Designing a minibinder for a helical surface of CcmI

A helical surface crowded with charged side chains poses an awkward chemical problem. A binder has to cover the scattered nonpolar groups while leaving each nearby charge with either water or a suitable partner. Here that surface belongs to the C-type cytochrome biogenesis protein CcmI from Acidobacteriota, possibly a single domain of it, and the binder is a 93-residue miniprotein. All structures and binding outcomes described here are computed, and none is an experimental measurement.

Target sequence: MIAGLILAIAAFVYTFWPENSFASQRQKTRLDYLLERKEQLYENLRDLNFEYRAGKYPEEDYAAQRAVLESEAAQLLSEIDYLQQA

Starting binder: DPVIAKLRGILRRRDKIVERIEESKGEDGIEELISILDPLEDIEELLIIMLEDAEEEPGEGDEEEIEELEELLEEVEELIEKVRKIIIKLEEQ

Predicted complex (target, then binder):
Amino acid sequence: MIAGLILAIAAFVYTFWPENSFASQRQKTRLDYLLERKEQLYENLRDLNFEYRAGKYPEEDYAAQRAVLESEAAQLLSEIDYLQQA
Amino acid sequence: DPVIAKLRGILRRRDKIVERIEESKGEDGIEELISILDPLEDIEELLIIMLEDAEEEPGEGDEEEIEELEELLEEVEELIEKVRKIIIKLEEQ
């Protein structure tokens, strides 16, 4: 019973992502989407820092997650910069 | 460091745009300069976050990384100040 549910979730995740039509219904430009995503990433960085200072994260887990979010933020800023050049 | 390299690349492109507008001295560039401030402030904010994090990690405080972050932050702040001064000058024409 539970194993069947896990397999169904995995198969759904494996095939689900490219067919999500929910985002396409919003009629947003790519730049608007990236700017919203940037705000979410910055909020996530601030939340991670707050949780670390509150003692919720081991130091090594914090460093690893921070590095990922900082890299994603820089990549996003680079993509925004590219779109604004055009 | 790939993050610092990406941010430096963005900064260089924005600096070139500012130089072009400064040379033209046209009021047409004011809107473009205003649009540049938001990305520069975003870079500044990320650098502040990265610098605060690097300074708070004992034993992992890479002196070279902190120096690079401080240098880049100073460059961004100087460019932001330059852009604001140019906008003020163009609006006074």

In the starting model, the binder's first helix lies along the target from S71 to Q84. Its second helix reaches target K38, Y42, R46 and N49, as well as the stretch from Y62 to A73. Each trial alters the current lead, meaning the best binder so far, and is judged against it.

Trial 1 evaluates I10→L/D42→E, and the predicted effect on binding is unfavorable. In the current lead, binder I10 rests against target L77, S78 and D81, while binder D42 forms a salt bridge with target K38. Both changes preserve chemical character but alter shape or reach, and the variant cannot be placed reliably on the target. The pair is dropped without showing which change is responsible.

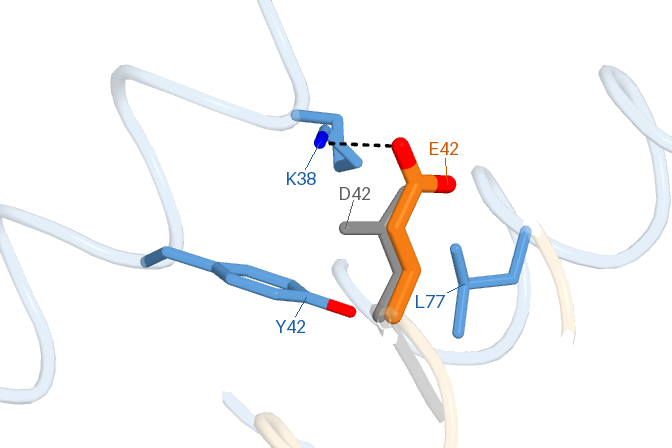
D42→E near target K38, Y42 and L77, with the old side chain in gray, the new one in orange and target residues in blue. The close-ups each come from a single predicted structure, whose polar contacts are dashed; the text counts only contacts that most of the models share.

With V3→I/K6→W in trial 2, the binder is predicted to fall far short of the current lead. Binder V3 sits against target S71 and A74, and binder K6 lies along target A74, Q75 and S78, hydrogen bonding to Q75. Larger side chains may crowd this stretch, though there is no dependable model of the new complex to confirm it.

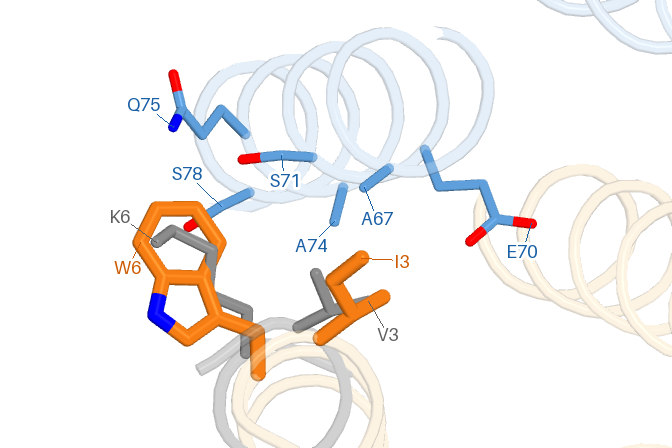
V3→I/K6→W beside target S71, A74, Q75 and S78.

In trial 3, L46→A is expected to lower affinity sharply. Binder L46, on the second helix, touches both Y42 and A73 of the target, and the alanine variant has no well-defined binding position. Removing three carbons probably leaves a gap in the nonpolar packing between the proteins, so leucine stays.

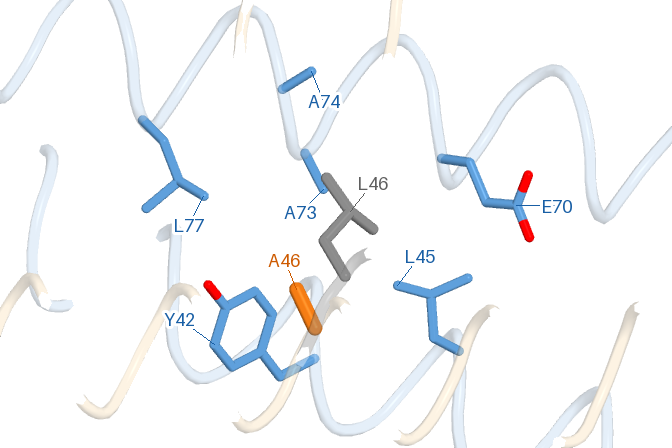
L46→A among target Y42, L45, A73 and L77.

Trial 4 tests V3→L/L7→F, and the computed verdict is strongly unfavorable. Binder V3 already meets target S71 and A74, whereas binder L7 only grazes target A74 and L77. The enlarged pair yields no trustworthy arrangement. As in trial 2, extra bulk early in the first helix may be hard to accommodate.

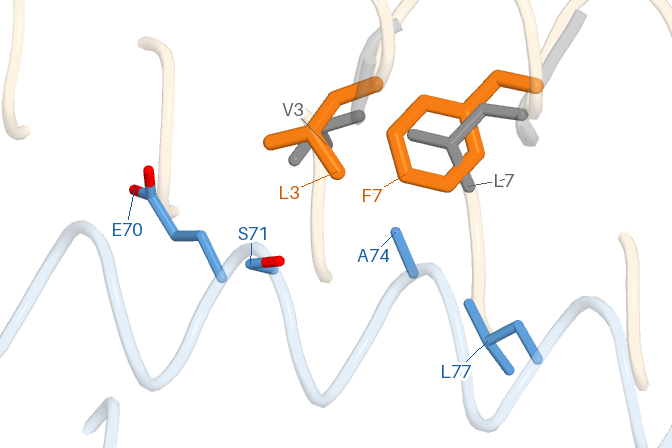
V3→L/L7→F facing target E70, S71, A74 and L77.

Carrying R13→A/D53→K in trial 5, the binder is predicted to trail the current lead by a wide margin. Binder R13 pairs with target D81, and binder D53 hydrogen bonds to target N49 and Y62. Since D53 also lies near the negative target E70, lysine could seem attractive, yet the variant has no convincing bound structure. Giving up the existing polar contacts may cost more than the charge reversal returns.

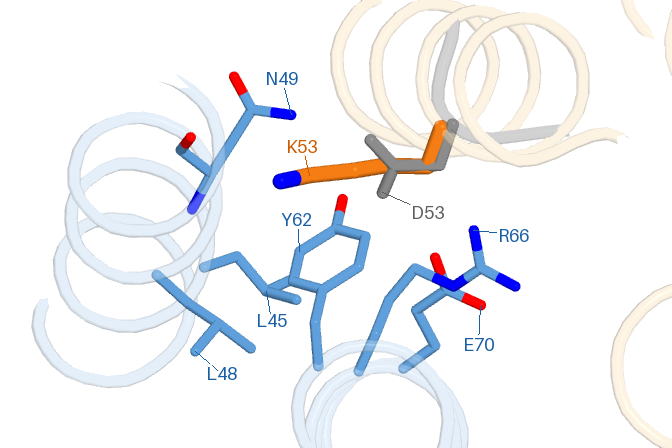
D53→K laid onto the earlier design's pose, near target N49, Y62, R66 and E70.

In trial 6, I10→Y/E45→L is expected to weaken binding greatly. Binder I10 fits against target L77, S78 and D81, and binder E45 lies on target Y42 while pairing with target R46. Leucine cannot keep that salt bridge, and tyrosine may be too large for its place. With the variant's placement uncertain, neither explanation can be singled out.

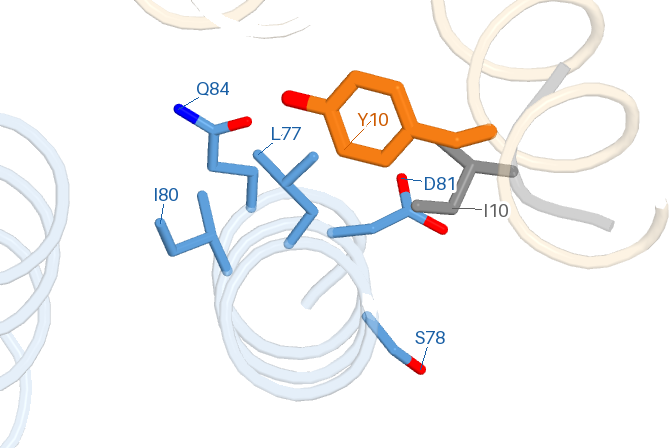
I10→Y beside target L77, S78, I80 and D81.

Trial 7 examines D42→H, and the prediction is neutral. Histidine gives up the salt bridge to target K38 but still touches that residue, keeps the backbone hydrogen bond with target Y42 and reaches target L77. Elsewhere, binder R14 gains a hydrogen bond to the backbone of target D81, and binder P39 settles against target Q84. These gains may offset the lost charge pair. The starting design remains the current lead.

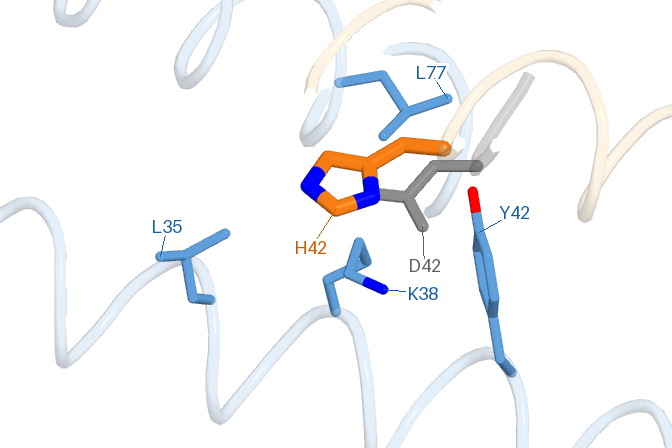
D42→H near target L35, K38, Y42 and L77.

With K6→N/E52→A in trial 8, the binder is predicted to underperform the current lead. Binder N6 hydrogen bonds to target S78 and the backbone of target A74 but no longer reaches target Q75. Alanine at binder position 52 loses a marginal contact with target R53, and the salt bridge from binder E57 to target R66 also disappears. The new hydrogen bonds apparently do not cover the losses.

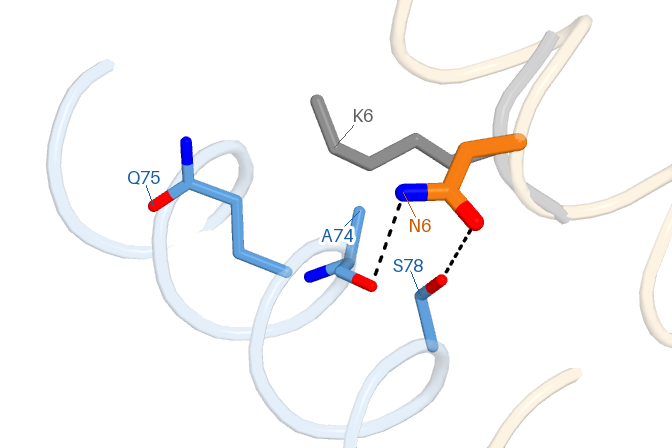
K6→N alongside target A74, Q75 and S78.

In trial 9, P39→L is expected to raise affinity substantially. Proline at this position in the binder's second helix hardly reaches target Q84, whereas leucine lies against target L77 and D81. Binder R14 also fits more closely against target D81, although binder E57 loses its salt bridge with target R66. Leucine probably buries more nonpolar surface, and replacing proline may also steady the helix. This variant becomes the current lead.

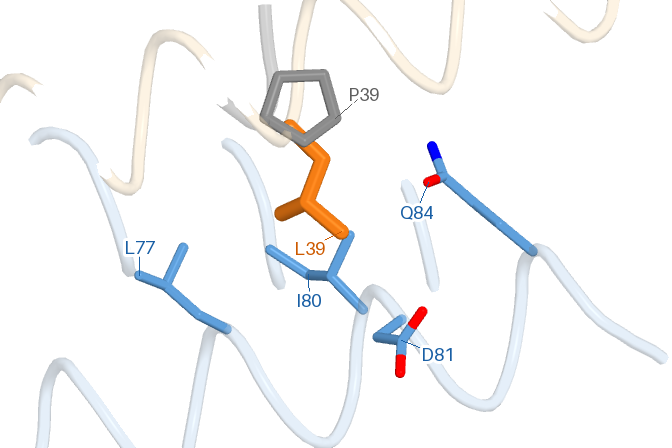
P39→L facing target L77, I80, D81 and Q84.

Trial 10 assesses L7→A/A54→V, and the modelled effect is unfavorable. Binder L7 now rests on target A74, a contact that alanine loses, while valine at binder position 54 only skims target R66, as alanine does. Binder V3 shifts from target S71 to E70, and binder E57 regains its pairing with target R66. Lost packing at position 7 is a plausible cause, and neither change is kept.

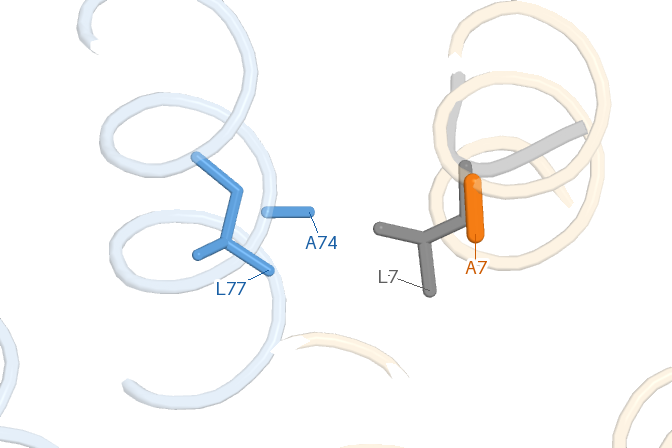
L7→A opposite target A74 and L77.

As long as it carries R14→I/E45→Q, the binder of trial 11 is predicted to bind less well than the current lead. Binder R14 makes a salt bridge with target D81 and a hydrogen bond with target Q84, while isoleucine finds no lasting contact. Binder Q45 stays on target Y42 but lets go of target R46. The combined loss of these charge pairs likely explains the decline.

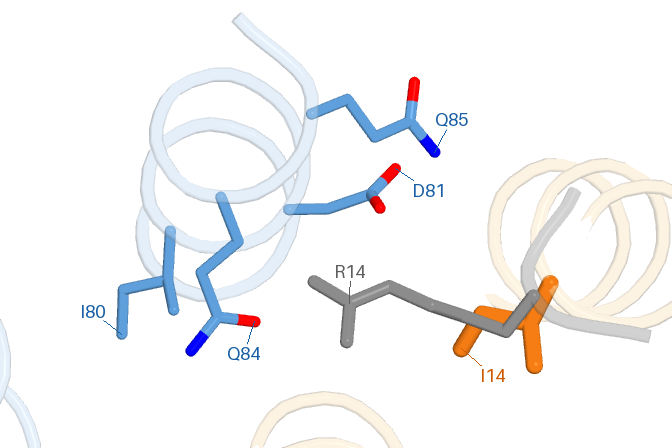
R14→I near target I80, D81, Q84 and Q85.

In trial 12, D42→E alone is expected to reduce affinity severely. The binder's aspartate pairs with target K38 and has a backbone hydrogen bond with target Y42, but the glutamate variant gives no reliable complex. Because histidine is tolerated here and glutamate is not, geometry seems to matter more than negative charge. The contacts do not reveal what the mismatch is.

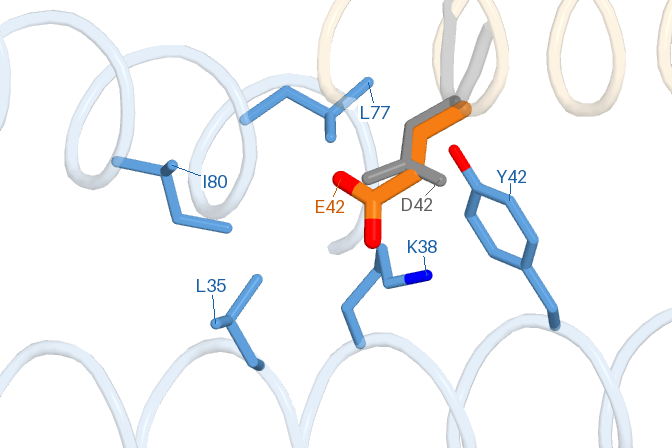
D42→E laid onto the earlier design's pose, near target K38, Y42, L77 and I80.

Trial 13 evaluates I49→S, and the computed call is strongly unfavorable. In the current lead, binder I49 nestles against target L45 and R46. Serine is small and polar, a poor cover for a leucine and the hydrocarbon stem of an arginine. That probably explains why no clear binding arrangement emerges, and isoleucine is retained.

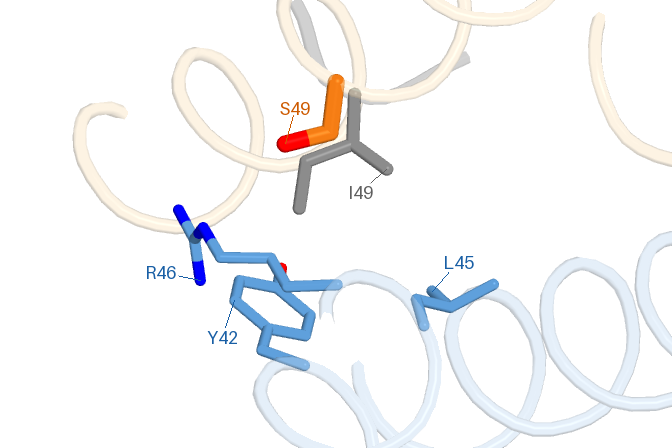
I49→S laid onto the earlier design's pose, beside target Y42, L45 and R46.

With A54→R/E57→Y in trial 14, the binder is predicted to outbind the current lead. Where alanine scarcely meets target R66, binder R54 lies against it and forms a salt bridge with target E70, despite the neighboring positive charge. In the binder's loop, Y57 replaces a glutamate close to the like-charged target E59 and contacts target Y52 and R53. Binder D53 also gains packing against target N49. Either change could supply the benefit, and both are carried forward.

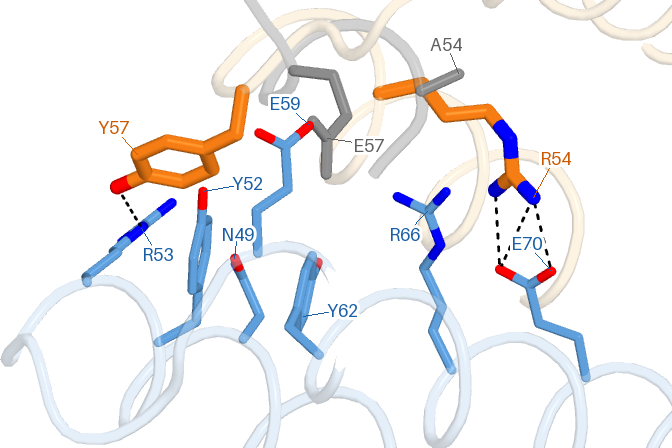
A54→R/E57→Y among target Y52, R53, E59, R66 and E70.

In trial 15, R13→K/L46→I is expected to lower affinity. Binder K13 preserves the salt bridge with target D81 and adds contact with target Q85. Binder I46 keeps target Y42 but loses target A73, and binder L39 slips away from target I80. Together with trial 3, this suggests that leucine's shape matters at position 46, although the lysine may contribute. The pair is discarded.

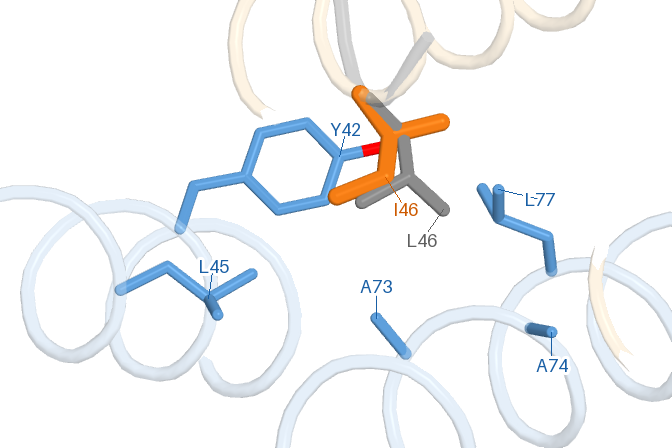
L46→I among target Y42, L45, A73 and L77.

Trial 16 tests K6→E/Y57→I, and the prediction is favorable. Binder E6 covers target A74, Q75 and S78 as lysine does, but its hydrogen bond goes to S78 instead of Q75. Binder I57 retains target Y52 and R53 and adds target N49 and Y62. Binder V3 loses its packing against target A74, as does binder D53 against target R66. The broader loop contact, the new hydrogen bond or both may outweigh those losses, and the pair is kept.

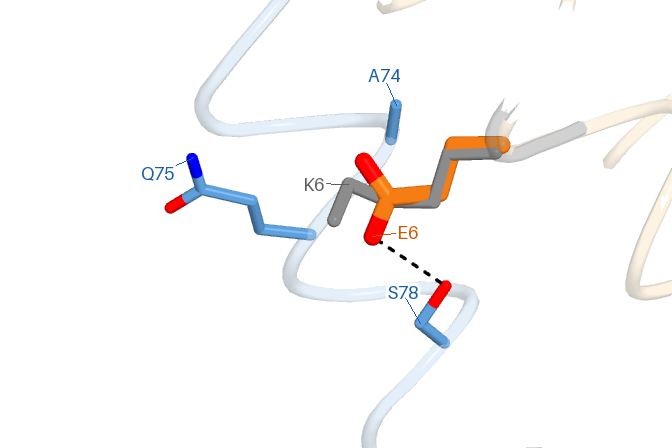
K6→E alongside target A74, Q75 and S78.

The design from trial 16 is the best overall. It differs from the start by K6→E/P39→L/A54→R/E57→I, has a confidently modelled interface and is predicted to bind far better.

Final binder: DPVIAELRGILRRRDKIVERIEESKGEDGIEELISILDLLEDIEELLIIMLEDREEIPGEGDEEEIEELEELLEEVEELIEKVRKIIIKLEEQ

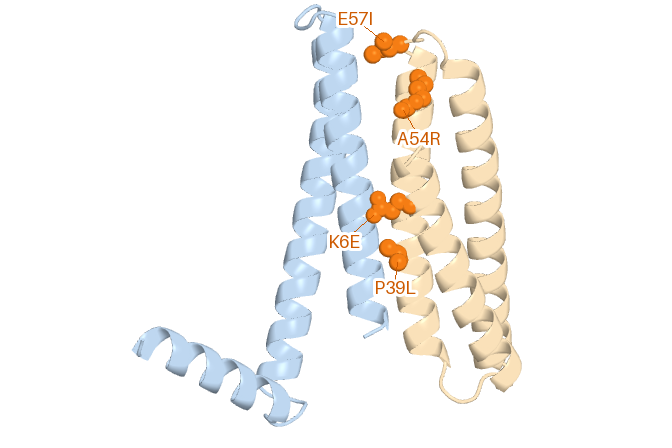
The whole final complex, with the target in pale blue, the binder in pale orange and side chains that differ from the start as orange spheres.

Against this target, the predictions favor a strip of aliphatic side chains on the binder's second helix: L39 against target L77, I80 and D81, L46 against target Y42 and A73, and I49 against target Y42, L45 and R46. Each is supported by a change made alone. Around the strip, the preferred designs keep binder R13 and R14 paired with target D81, binder E45 with target R46, and binder D53 hydrogen bonded to target N49. Binder position 42 accepts aspartate or, in the starting design, histidine.

On the evidence of paired changes, the predictions also favor arginine at binder position 54 near target E70, isoleucine at 57 against target Y52 and Y62, and glutamate at 6 near target S78. They disfavor shrinking binder positions 46 and 49 or placing glutamate at 42, and, with less certainty about the individual changes, adding bulk at 3, 6, 7 and 10 or removing the salt bridges to target D81 and R46.